The starting design is a 93-residue minibinder against a peptidoglycan endopeptidase from Alphaproteobacteria.

Target: MRCGLAAAGAARALVGARFRLHGRDPATGLDCVGVAACALGRKVPGDYALRTGDADRAASRIAAAGLARVAAGRPGDVVLMRVGPAQLHLGVLIEGGMVHADAGLRRVVERPGPPGWPVIGCFRPQAEE

Starting design: SPLPYGMSLLEYLKERKEFQKEVGEMAEKAKKGEYTLEESINFLLFFASLPYTFEQDIEGKEMTEEEEKLVKEIREMEDKNMKEMQEVIKKLQ

The binder's opening loop lies along target V109 to P112. Its first helix covers the target's A103 to L105 loop and pairs glutamates with target R106 and R107. Its second helix reaches target V83 and forms a salt bridge with target R111. Every structure here, and every gain, loss or tie, is computed rather than measured.

## Round 1: L3Y

Binder L3, in the opening loop, grazes target P112. True or false: L3Y weakens binding.

True; predicted binding falls sharply. The tyrosine finds no steady partner, and binder P2, P4 and M7 lose contacts, so the larger ring may unsettle the loop.

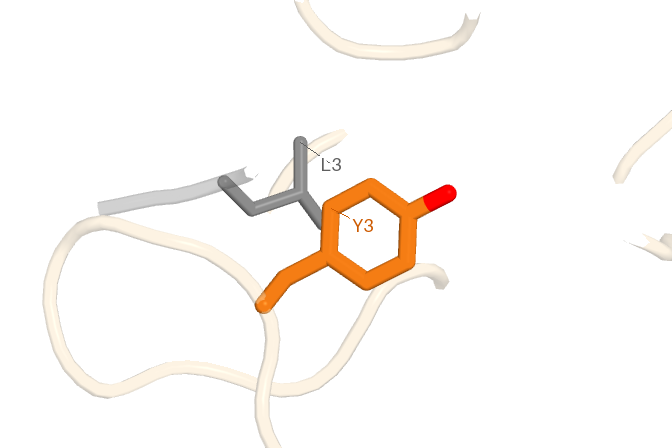
L3Y, with the old side chain gray and the new orange; target residues, blue in other close-ups, are too distant to draw. These views use one predicted model apiece and draw its polar contacts as dashes; the text counts only contacts that most of the models share.

## Round 2: Y5K

Binder Y5 rests against target E110, their backbones hydrogen-bonded. Does Y5K make the binder stick better?

Yes, predicted binding improves, and the swap is kept. Lysine preserves those contacts and adds a salt bridge to E110, the likely source of the gain.

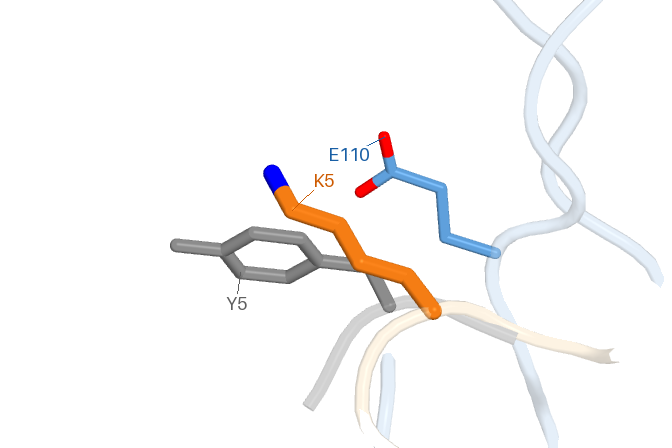
Y5K beside target E110.

## Round 3: K5L, R16H, F43L, S49A

Binder K5 pairs with target E110; in the helices, R16 touches target G104 and L105, F43 target L21, and S49 target V83 and Q87. Do these four swaps compromise recognition?

Yes, severely, in the prediction. Binder L5 leaves E110 for target R107 and V109, and the other three contacts thin out. Losing E110 is a plausible cause, though no swap is isolated.

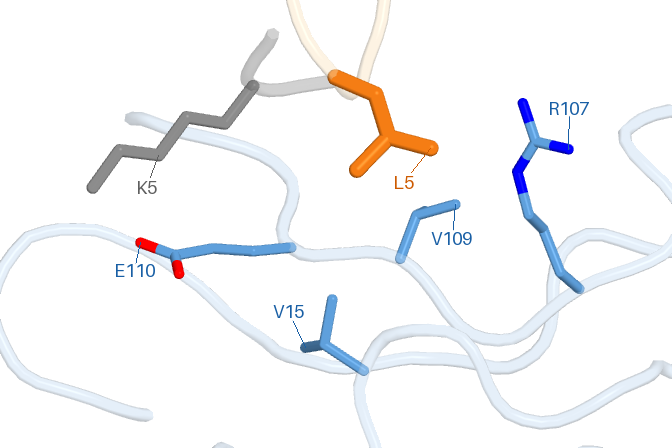
K5L with target R107, V109 and E110.

## Round 4: Q56A

Binder Q56, in the second helix, hydrogen-bonds to target W117 and the G116 backbone. True or false: Q56A weakens binding.

False; predicted binding is about the same, and the swap is set aside. Alanine only brushes W117, suggesting those hydrogen bonds add little.

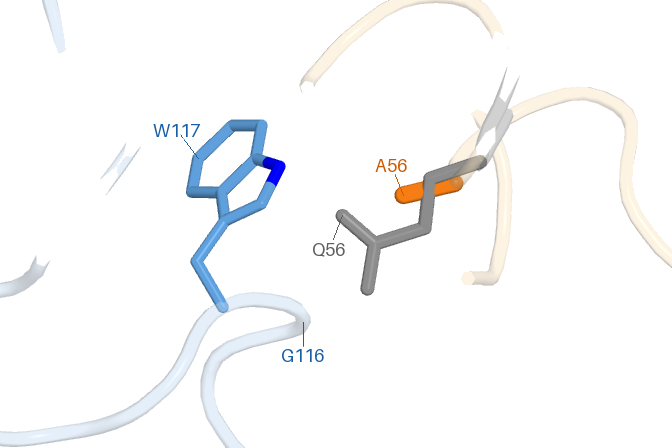
Q56A near target G116 and W117.

## Round 5: L3F, F19Y, L45F, Y52H

Binder L3 and L45 skim the target, F19 covers target A103, G104 and R106, and Y52 meets target P85. Do these swaps improve the grip?

No, predicted binding is far worse. Binder Y19 keeps the old contacts, F3 and F45 stay marginal, and H52 has no steady partner. The blame cannot be divided among them.

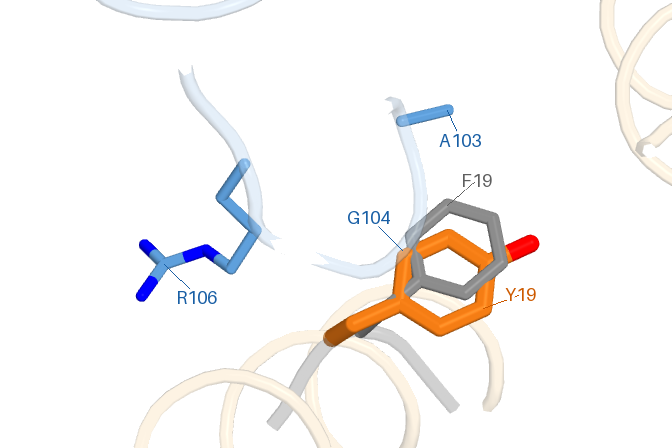
F19Y against target A103, G104 and R106.

## Round 6: E15T

Binder E15, in the first helix, touches target L105 and forms a salt bridge with R106. Does E15T compromise recognition?

Yes, predicted recognition suffers. Threonine touches both residues but makes no salt bridge. Trading the charge for a β-branched side chain, which suits helices poorly, may explain the loss.

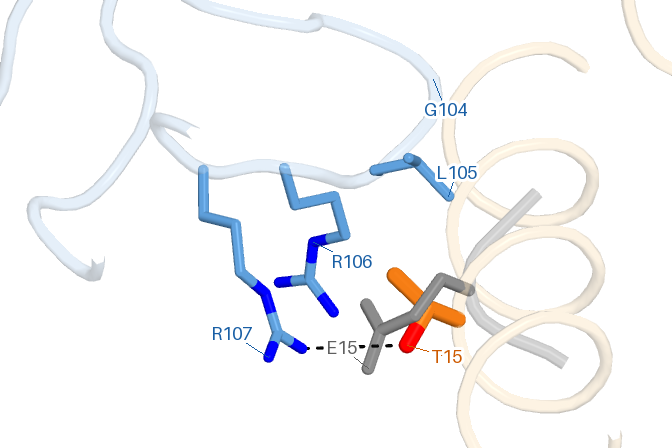
E15T with target G104 through R107.

## Round 7: P51R

Binder P51, in the second helix, has no steady target contact. True or false: P51R weakens binding.

False; predicted binding improves, and P51R joins Y5K. Arginine has no steady partner either, and contacts elsewhere are both gained and lost, so they offer no clear explanation. Removing proline may let the helix form more regularly.

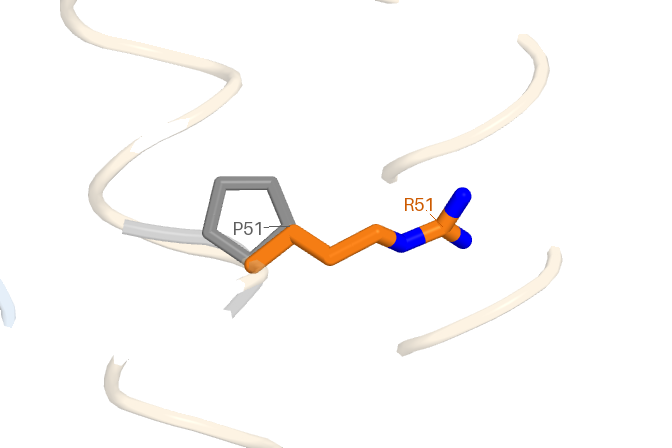
P51R, with no target residue near enough to draw.

## Round 8: E15D

In the best design so far, binder E15 pairs with target R107. Does E15D make the binder stick better?

No, predicted binding stays roughly level, and E15 remains. Aspartate keeps the salt bridge, so its shorter reach appears sufficient.

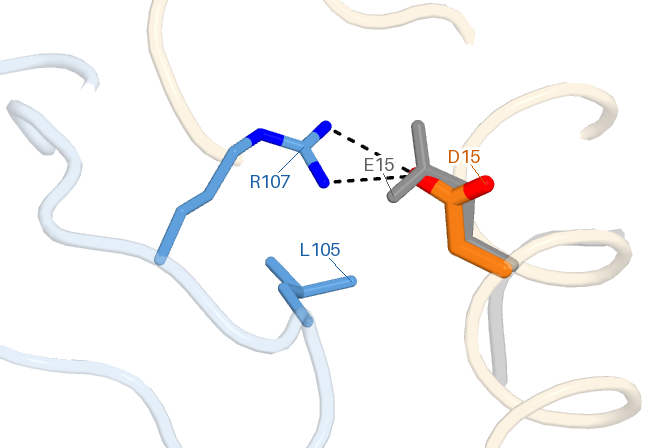
E15D near target L105 and R107.

## Round 9: R16A, F19A, S49E, T53E

Binder R16 and F19 cover the target loop around G104, S49 meets target Q87, and T53 meets target V83 and W117. Do these swaps compromise recognition?

Yes, the predicted loss is large. The alanines cover less of the loop. Binder E49 gains a hydrogen bond to target H89, but E53 sits near the negative target D102. Repulsion and lost packing may both contribute.

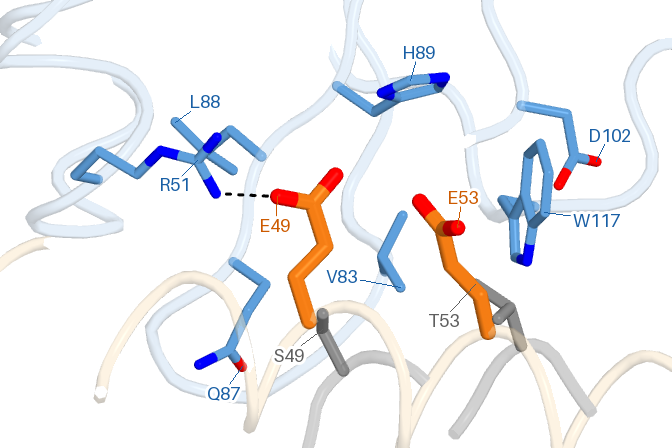
T53E and S49E with target V83, Q87, H89, D102 and W117.

## Round 10: L45Y

Binder L45, in the second helix, leans on target A86. True or false: L45Y weakens binding.

False; it is predicted to bind about as well, and L45 stays. Tyrosine meets the same alanine, suggesting room for a ring but no reward for one.

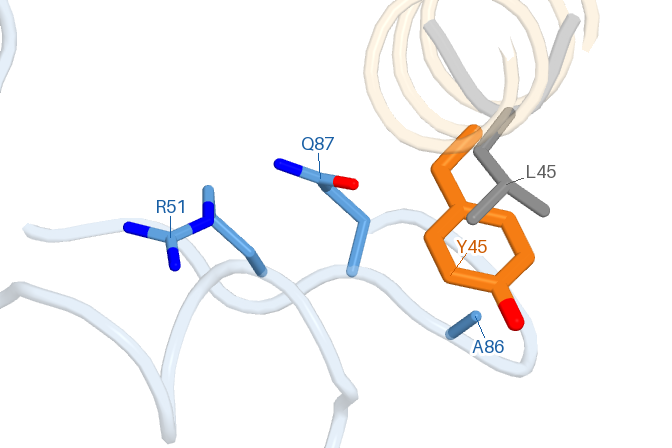
L45Y near target R51, A86 and Q87.

## Round 11: P4I, F19G, T36N, Q56A

Binder P4 nestles against target L105, V109 and R111, F19 covers target A103, G104 and R106, Q56 touches target W117, and T36 has no steady partner. Do these swaps improve the grip?

Yes, predicted binding improves, and all four are carried forward. Binder I4 keeps proline's partners, G19 and A56 make only glancing contact, and N36 stays unengaged. Binder K5 gains packing against target E110 and P112, and E15 regains its bridge to target R106. Isoleucine may fit the hydrophobic patch better, but the credit belongs to the group.

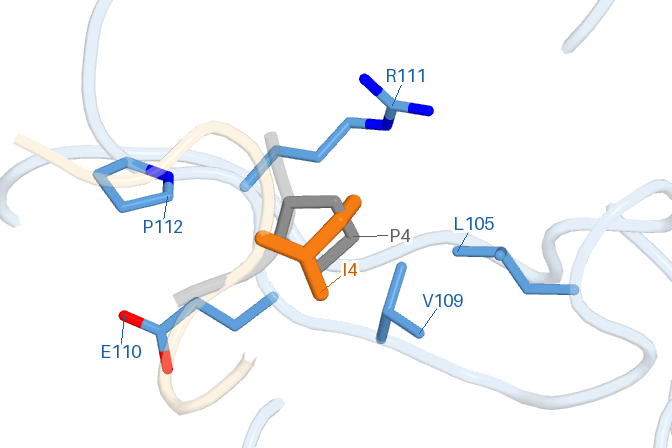
P4I with target L105 and V109 through P112.

## Round 12: L3Y

Binder L3 now brushes target E110, R111 and P112. Does L3Y compromise recognition in this setting?

Yes, predicted recognition drops steeply. Tyrosine makes the same faint contacts, which leave the result unexplained. Leucine may matter to the loop's own shape.

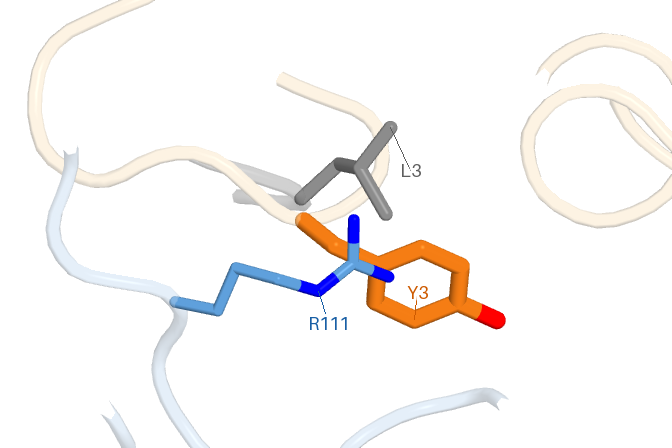
L3Y near target R111.

## Round 13: K5M

Binder K5 holds target E110 by a backbone hydrogen bond and a salt bridge, and also touches P112. True or false: K5M weakens binding.

True, and by a wide predicted margin. Methionine loses these contacts and rests on target V109. It is similarly long but uncharged, so lysine's charge probably helps hold the loop in place.

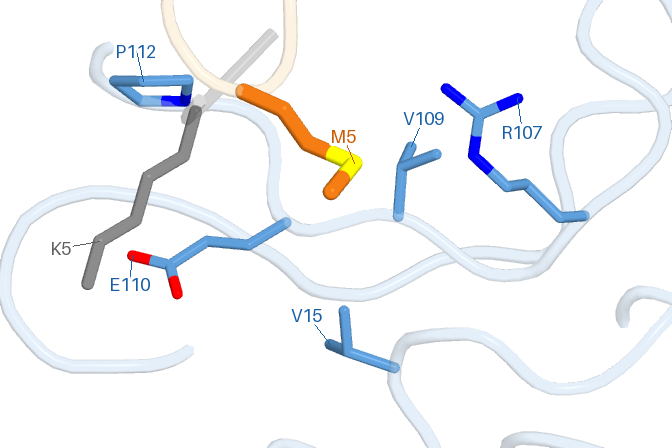
K5M with target V109, E110 and P112.

## Round 14: E15M

Binder E15 forms salt bridges with target R106 and R107. Does E15M make the binder stick better?

No, predicted binding hardly moves, and E15 stays. Methionine lies against target L105 and R107. That packing, from a residue that suits helices better than threonine, may offset the lost bridges.

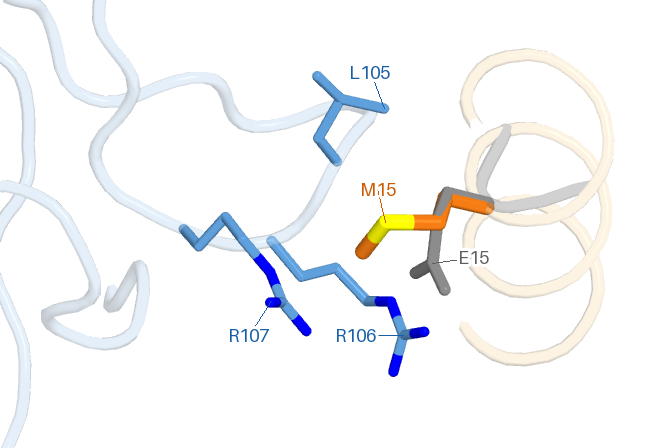
E15M beside target L105, R106 and R107.

## Round 15: L3V, I4L, L45F, L50K

Binder L3 skims the target, I4 sits against target L105, V109 and R111, and L45 and L50 meet target A86 and A103, respectively. Do these swaps compromise recognition?

Yes, the prediction is far worse. The binder cannot be placed reliably, so there are no new contacts to interpret. An altered loop or a buried lysine could be responsible.

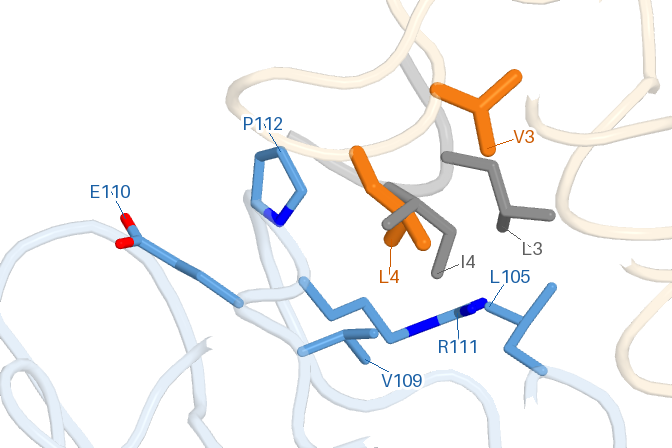
I4L and L3V with target L105 and V109 through P112.

## Round 16: I4Y, R16K, E22S, L45M

Binder I4 occupies the patch around target V109, R16 covers target G104 and L105, E22 pairs with target R106, and L45 touches target A86. True or false: these swaps weaken binding.

True; predicted binding is much poorer. Binder Y4 adds hydrogen bonds to target H100, D102 and R111, and K16 pairs with D102, but binder positions 5 and 22 lose their salt bridges. The new polar contacts may not repay those losses, though no single swap can be blamed.

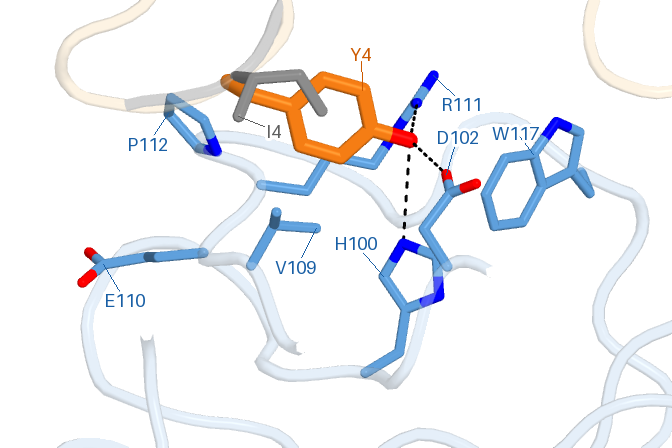
I4Y with target H100, D102, V109 and R111.

## What the predictions favor

The best design overall comes from round 11. It carries P4I, Y5K, F19G, T36N, P51R and Q56A, and is predicted to bind far better than the start.

Final design: SPLIKGMSLLEYLKERKEGQKEVGEMAEKAKKGEYNLEESINFLLFFASLRYTFEADIEGKEMTEEEEKLVKEIREMEDKNMKEMQEVIKKLQ

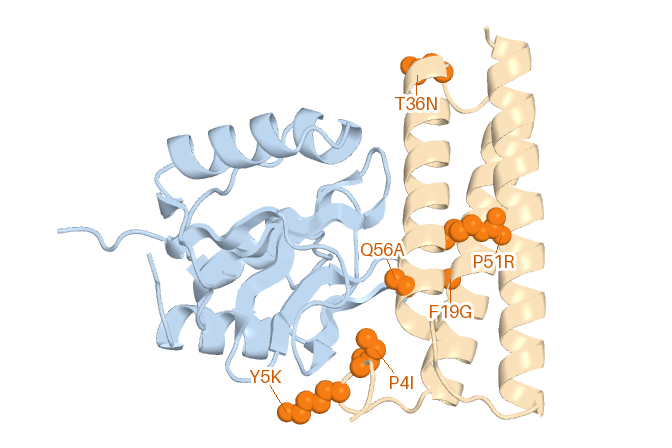
The final complex, with the target pale blue, the binder pale orange and the changed side chains as orange spheres.

The predictions favor an opening loop with leucine at binder position 3, a hydrophobic residue such as isoleucine at 4 against target L105 and V109, and lysine at 5 pairing with target E110. Binder M7, Y12 and R16 gather around target L105, while acidic E15, E22 and D57 meet the target's arginines at 106, 107 and 111. In the second helix, binder F46 and L50 cover target A103, and S49, Y52 and T53 surround target V83. Arginine is favored over proline at binder position 51.

There is some freedom: binder position 15 accepts aspartate or methionine, 45 accepts tyrosine, and 56 accepts alanine. Single swaps argue against tyrosine at 3, methionine at 5 and threonine at 15. Grouped swaps suggest, less firmly, avoiding an acid near target D102, a lysine at binder position 50, and new contacts that cost the salt bridge to target E110.